This site on a reverse transcriptase from Benincaseae posed a problem of mixed chemistry. Its small hydrophobic patches lay among serines, glutamates and a few basic residues, spread over helices and a loop near the N-terminus. A binder had to cover those patches without stranding the polar groups beside them. The structures and outcomes described here were all computed, and none was measured in an experiment.

Target sequence: MSCVVQSSLVIEIVRRQSEDINLQKKLEKSKKGLEVEFELRTDRAIVKQGRLCVSNISKLKNAILEEAHSATYTMHPGSTKMYRTLKKTYWWSGMKREIAEYVDRCLICQ

Starting nanobody: QVQLQESGGGLVQAGGSLRLSCAASGNTSSIGGMGWYRQAPGKEREFVAAIYSRGTTLYADSVKGRFTISRDNAKNTVYLQMNSLKPEDTAVYYCASASNHYWGQGTQVTVSS

Residues are numbered sequentially along each chain, without an antibody numbering scheme. At the start, the binder's framework residues Tyr37, Arg45, Phe47 and Trp103 covered the target's N-terminal stretch, CDR2 lay against the helix bearing target Ala63 and Glu66, and CDR3 reached target Val5 and Gln6. Each candidate made one or more swaps in the best design so far and was compared with it.

## Candidate 1

Gly32→Ser/Ser99→Leu/Asn100→Gly changed CDR1 and CDR3 together. Gly32 and Ser99 had only grazed target Glu67, while Asn100 hydrogen-bonded to the backbone of target Val5 and Gln6. The variant's predicted grip was looser, and it had no reliable pose. Losing the Asn100 amide may have mattered, but the swaps could not be separated. The starting design stayed.

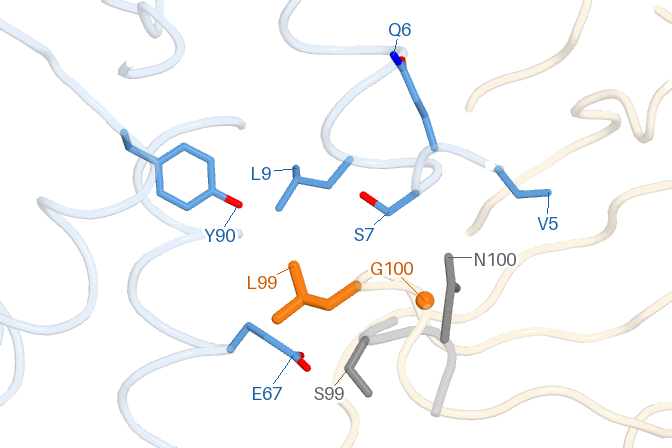
Asn100→Gly and Ser99→Leu near target Val5, Gln6, Ser7 and Glu67, with old side chains gray, new ones orange and target residues blue. Here and below, any dashes link polar atoms that lie close in one sampled model; the discussion ignores those that don't recur across predictions.

## Candidate 2

Ser29→Gly altered a CDR1 residue with no lasting target contact. Predicted binding was essentially unchanged. Glycine made no steady contact either, suggesting that this position contributed little, and the swap was not kept.

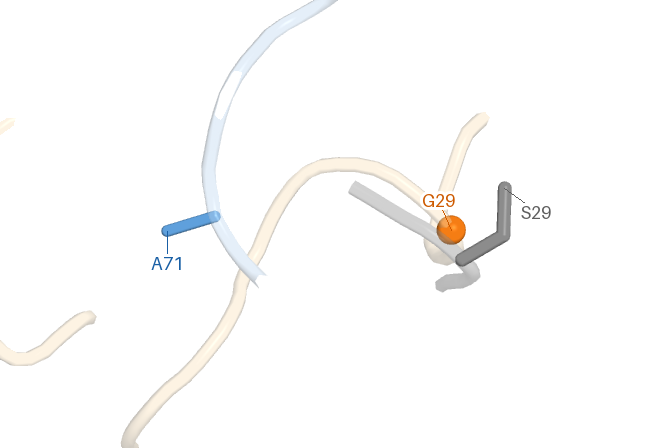
Ser29→Gly, shown with target Ala71.

## Candidate 3

Ala98→Glu lengthened a CDR3 side chain that had just brushed target Ser7, Ser8 and Glu67. For predicted binding, the swap was beneficial, and it was carried forward. Glu98 hydrogen-bonded to target Ser7, Ser8 and the backbone of Leu9, and packed against Leu9 and Glu67. The exposed amide groups and serine hydroxyls at the start of a helix suit a carboxylate, which probably outweighed the nearby target acid. Elsewhere, binder Asp61 stopped packing against target Arg15.

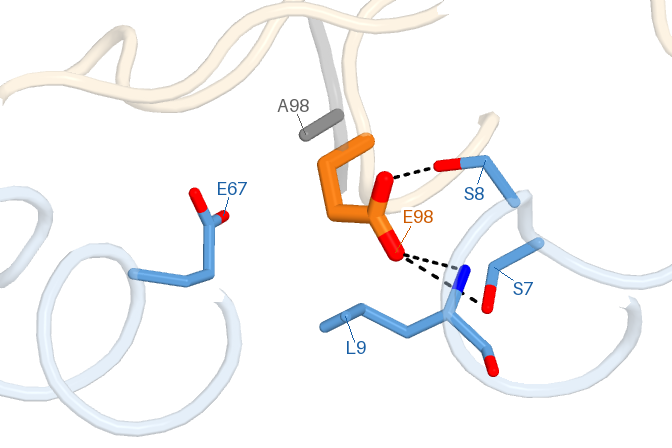
Ala98→Glu among target Ser7, Ser8, Leu9 and Glu67.

## Candidate 4

Asn100→Asp put an acid in place of the CDR3 amide that hydrogen-bonded to the backbone of target Val5. In the model this looked like a downgrade, and it was dropped. Asp100 held no steady contact. Aspartate matches asparagine in size but cannot donate a hydrogen bond to a backbone carbonyl, a likely explanation.

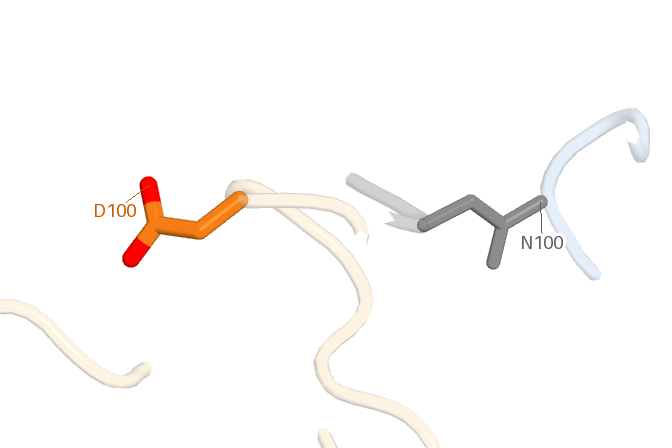
Asn100→Asp, with the old binder laid onto the new pose and no target residue close enough to draw.

## Candidate 5

Asn27→Trp/Ser53→Asp/Glu98→Thr touched all three CDRs. Asn27 had no steady contact, Ser53 skimmed target Glu66 and Ser70, and Glu98 bonded to target Ser7, Ser8 and Leu9. Carrying these swaps, the binder was severely impaired in predicted binding and could not be placed with confidence. Threonine was probably too short to replace glutamate, and Asp53 may have repelled target Glu66, but neither effect was isolated. The set was discarded.

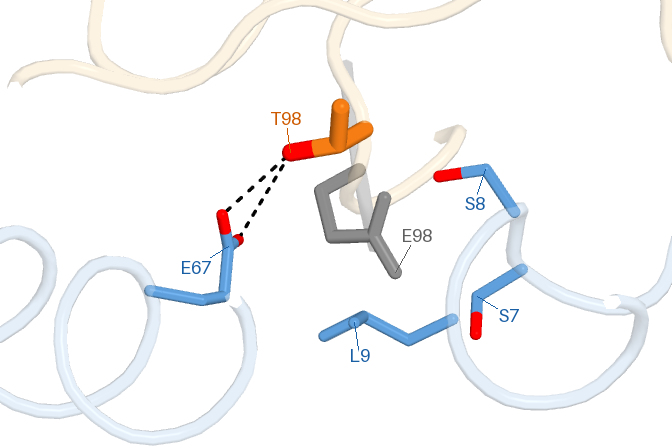
Glu98→Thr beside target Ser7, Ser8, Leu9 and Glu67.

## Candidate 6

Glu98→Met exchanged the carboxylate that bonded to target Ser7, Ser8 and Leu9 for a nonpolar group of similar reach. Predicted affinity fell sharply, no dependable pose emerged, and Glu98 stayed. This single swap suggested that length and packing were not enough without strong hydrogen-bond acceptors.

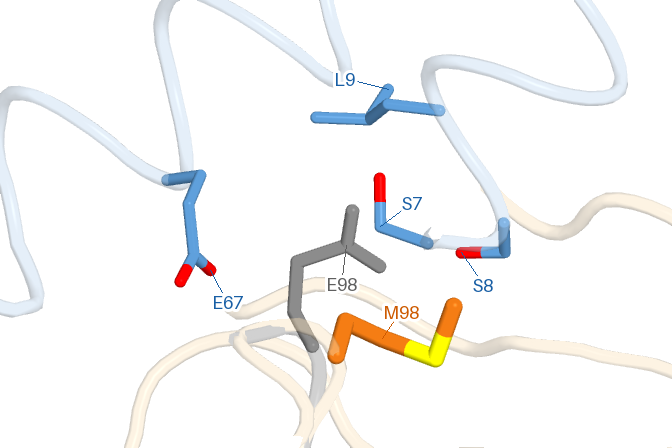
Glu98→Met, laid onto the earlier design's pose, with target Ser7, Ser8, Leu9 and Glu67.

## Candidate 7

Ser30→Asn/Leu58→Ile/Glu98→Arg combined two modest changes with a charge reversal. Ser30 had no regular partner, Leu58 in CDR2 rested on target Glu12 and Leu60, and Glu98 held the start of the target's Ser8 helix. The modelled grip was far looser, with no trustworthy pose, so the set was dropped. Arginine donates hydrogen bonds where glutamate had accepted them, a plausible mismatch, though the other swaps may have contributed.

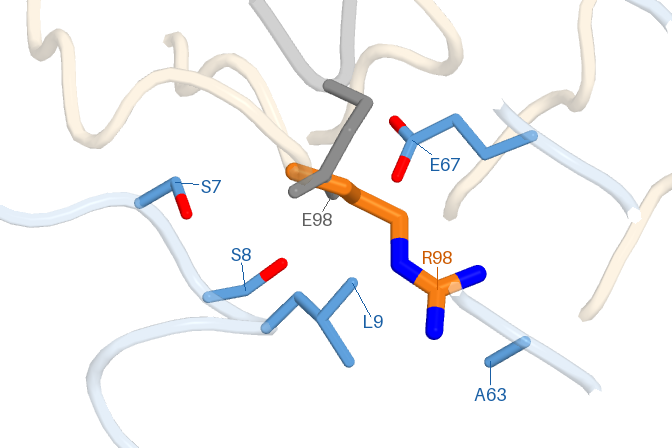
Glu98→Arg near target Ser7, Ser8, Leu9, Ala63 and Glu67.

## Candidate 8

Tyr59→Gly removed a CDR2 ring that made only glancing contact with target Glu12. With this swap, predicted binding improved, and the candidate became the best design so far. Gly59 merely brushed target Glu12 and Arg15, but binder Thr56 gained a backbone hydrogen bond to target Glu66, and binder Leu58 packed against target Ala63. The benefit seemed indirect, perhaps because a more flexible strand let CDR2 settle onto the helix.

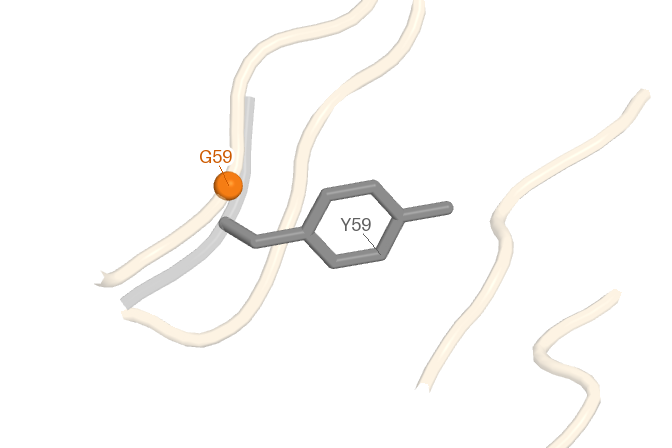
Tyr59→Gly, with no target residue close enough to draw.

## Candidate 9

Ser53→Arg enlarged a CDR2 residue that now hydrogen-bonded to the backbone of target Glu66. The swap was detrimental to predicted binding and was not kept. Arg53 only skimmed target Glu66 and Ser70, and the two contacts just gained by binder Thr56 and Leu58 disappeared. Despite the attractive charge, arginine apparently disturbed a fit that suited a small hydroxyl.

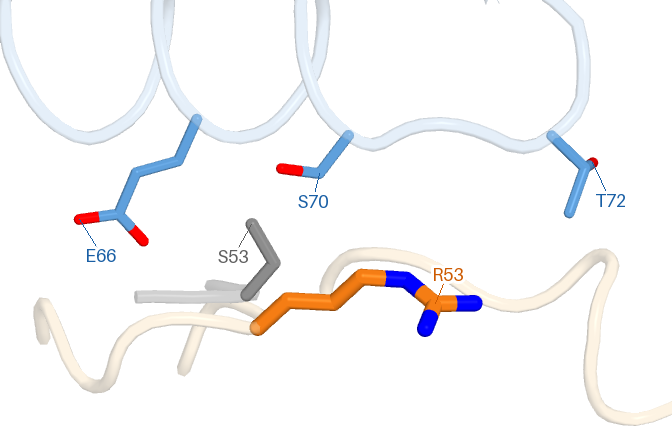
Ser53→Arg beside target Glu66, Ser70 and Thr72.

## Candidate 10

Gly32→Ser added a side chain where CDR1 passed lightly over target Glu67 and Ser70. The computed result looked like a step down, and Gly32 stayed. Ser32 did hydrogen-bond to target Glu67, and binder Tyr52 packed against that residue. However, binder Glu98 lost its bond to target Ser8 and sat close to the like-charged Glu67, while binder Leu58 left target Ala63. The new bond seemingly cost more than it supplied.

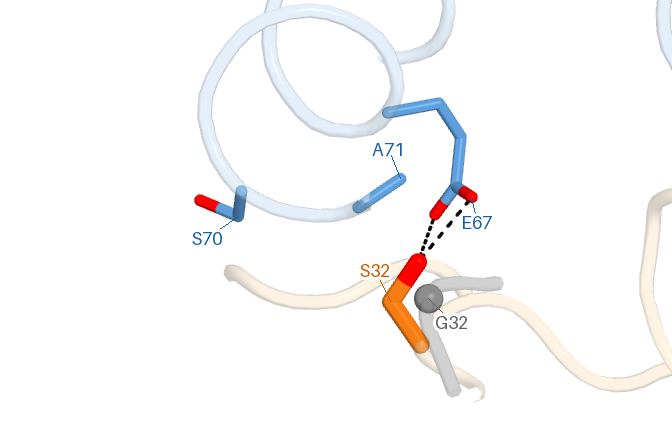
Gly32→Ser near target Glu67, Ser70 and Ala71.

## Candidate 11

Ser53→Thr added a methyl group to the CDR2 residue bonded to the backbone of target Glu66. The variant was about unchanged in predicted binding, and serine was retained. Thr53 hydrogen-bonded to target Ser70 instead and packed against it, apparently an even trade.

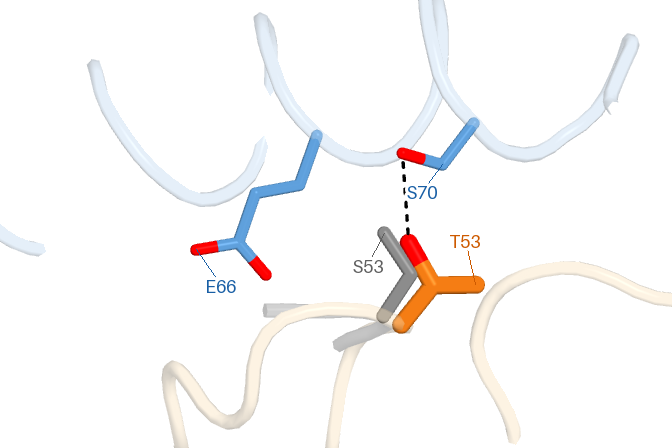
Ser53→Thr with target Glu66 and Ser70.

## Candidate 12

Arg54→Glu reversed the charge of a CDR2 residue that packed against target Glu66 and bonded to it through its own backbone. Predicted affinity weakened greatly, the pose became uncertain, and the swap was rejected. Removing a long, positive side chain from beside that acid was the likely cause, perhaps compounded by repulsion.

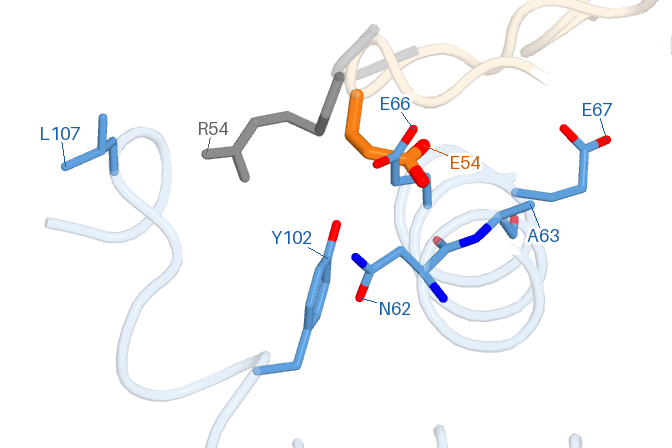
Arg54→Glu, laid onto the earlier design's pose, near target Asn62, Ala63, Glu66, Glu67 and Tyr102.

## Candidate 13

Arg54→Ile put a branched hydrophobe at the same position against target Glu66. The expected grip was again far looser, without a credible pose, and Arg54 stayed. Because an uncharged replacement also fared badly, repulsion could not be the whole story. Arginine's reach, its charge or both seemed to matter.

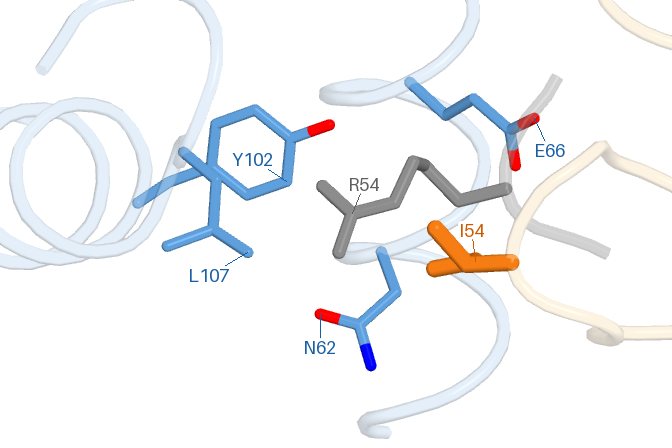
Arg54→Ile near target Asn62, Glu66, Tyr102 and Leu107.

## Candidate 14

Gly32→Ser/Gly59→Tyr/Asn100→Arg replaced two glycines, one grazing target Glu67 and Ser70 and the other Glu12 and Arg15, plus the amide bonded to the backbone of target Val5 and Gln6. Predicted binding was greatly weakened, and the set was dropped.

Ser32 bonded to target Glu67, Tyr59 brushed Glu12, and Arg100 kept the Val5 bond while packing against Gln6 and Ser7. Binder Phe47 and Leu58 lost their packing on target Glu12 and Ala63, respectively, and binder Lys64 approached the like-charged target Arg15. Ser32 and Tyr59 had each fared worse than glycine before, so arginine's share of the loss remained unclear.

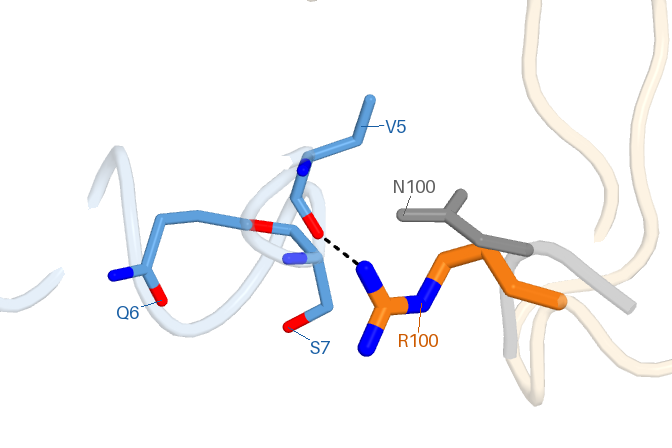
Asn100→Arg beside target Val5, Gln6 and Ser7.

## Candidate 15

Gly32→Gln/Thr56→Asn/Gly59→Arg changed the same two lightly touching glycines along with Thr56. That CDR2 residue packed against target Lys59, Asn62 and Ala63 and bonded to Glu66 through both backbone and side chain. The combination was strongly detrimental to predicted binding, gave no settled pose and was discarded. Crowding at the glycines or loss of the threonine's fit could each have been responsible.

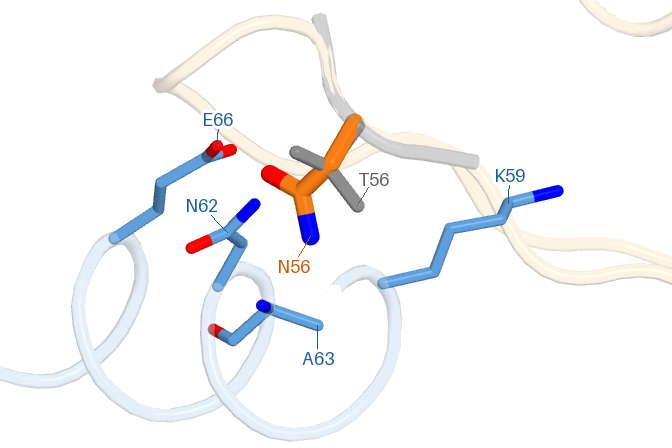
Thr56→Asn, laid onto the earlier design's pose, with target Lys59, Asn62, Ala63 and Glu66.

## Candidate 16

Ser29→Asn/Tyr52→Phe/Ser99→Gly changed a residue in each CDR. Neither serine had a steady contact, whereas Tyr52 hydrogen-bonded to target Ser8 and packed against Leu9, Ala63 and Glu66. In the model this looked like an upgrade, and all three swaps were carried forward. Phe52 gave up the hydrogen bond, kept the packing and added target Glu67. Gly99 brushed target Ser7, and Asn29 remained without a steady partner. The hydroxyl thus appeared dispensable, although no one swap could be credited with the gain.

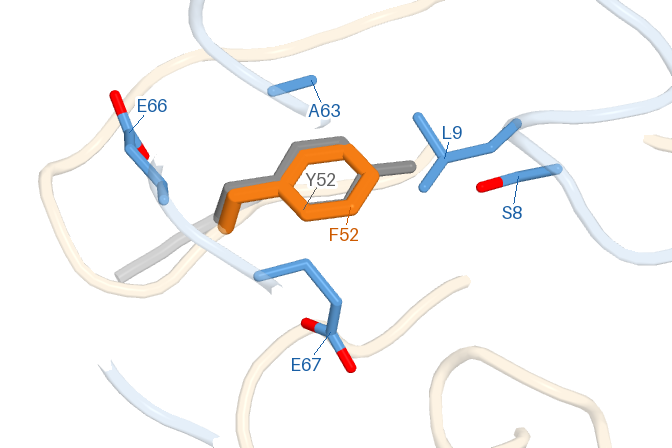
Tyr52→Phe among target Ser8, Leu9, Ala63, Glu66 and Glu67.

## Candidate 17

Phe52→Val shrank the CDR2 side chain lying across target Leu9, Ala63, Glu66 and Glu67. Carrying it, the binder was badly impaired in predicted binding and had no well-defined pose, so Phe52 stayed. Valine was probably too short to bridge the two target helices as either aromatic ring had.

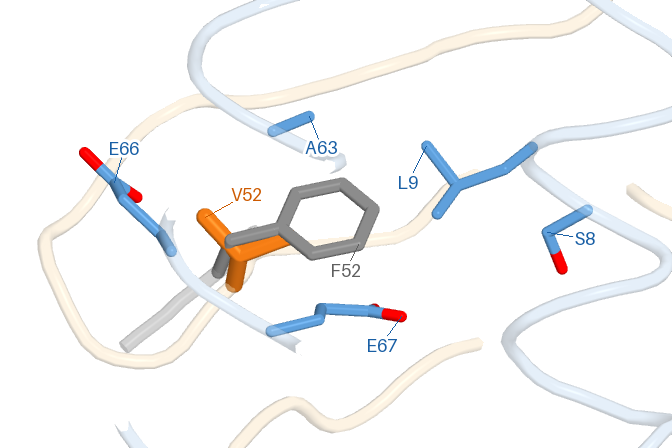
Phe52→Val with target Ser8, Leu9, Ala63, Glu66 and Glu67.

## Candidate 18

Thr56→Lys placed a long, positive side chain where threonine packed against target Lys59 and Ala63 and bonded to Glu66. Predicted affinity dropped steeply, no convincing pose was found, and the swap was rejected. Lysine lacked the short hydroxyl that fitted target Glu66, and it may also have been crowded or repelled by target Lys59.

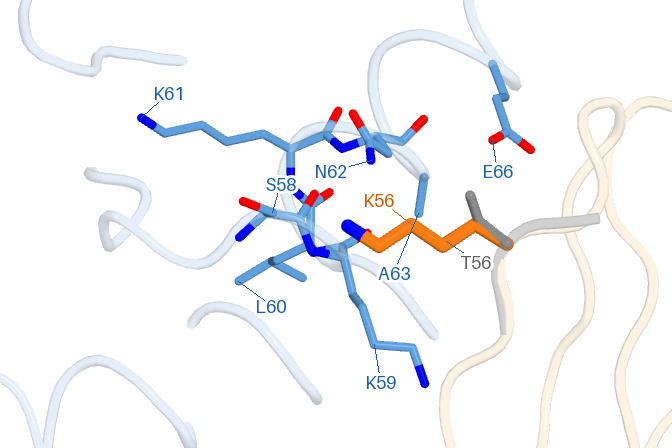
Thr56→Lys, laid onto the earlier design's pose, near target Lys59, Leu60, Asn62, Ala63 and Glu66.

## What the target favored

The best design overall was candidate 16, carrying Ser29→Asn/Tyr52→Phe/Tyr59→Gly/Ala98→Glu/Ser99→Gly. Its predicted binding was far better than the start's, and its interface was modelled with confidence.

Final nanobody: QVQLQESGGGLVQAGGSLRLSCAASGNTNSIGGMGWYRQAPGKEREFVAAIFSRGTTLGADSVKGRFTISRDNAKNTVYLQMNSLKPEDTAVYYCASEGNHYWGQGTQVTVSS

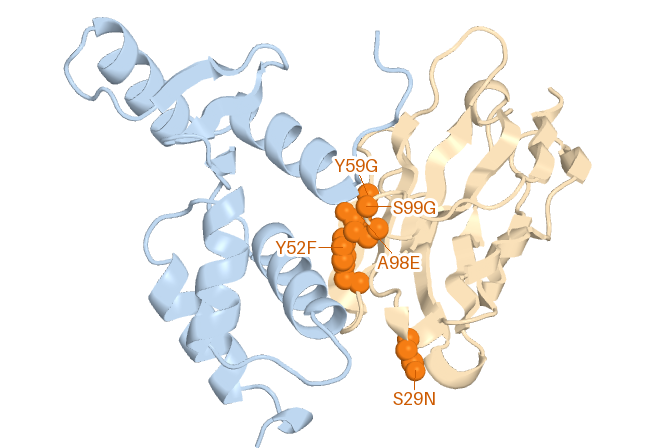
The whole final complex, with the target pale blue, the binder pale orange and side chains that differ from the start as orange spheres.

In CDR3, the predictions favored glutamate at binder position 98, accepting hydrogen bonds from target Ser7, Ser8 and Leu9, and asparagine at 100 against the backbone of target Val5 and Gln6. In CDR2, they favored an aromatic ring at 52 over target Leu9 and Ala63, serine or threonine at 53, and Arg54 and Thr56 flanking target Glu66. Glycine was preferred at binder positions 32 and 59, apparently because it let neighboring contacts form.

The binder's framework supplied the rest of the main contacts, with Tyr37, Arg45 and Trp103 on target Val5, Phe47 on Ser8, Ile11 and Glu12, and Asp61 paired with Arg15. These were never swapped, so their preferences remained untested.

The predictions argued against removing the carboxylate at binder position 98, putting an acid at 100, shrinking the ring at 52, or giving up Arg54 or Thr56. They also discouraged adding positive charge at 53 or 56 merely because target Glu66 was near, and gaining a hydrogen bond at the expense of existing contacts.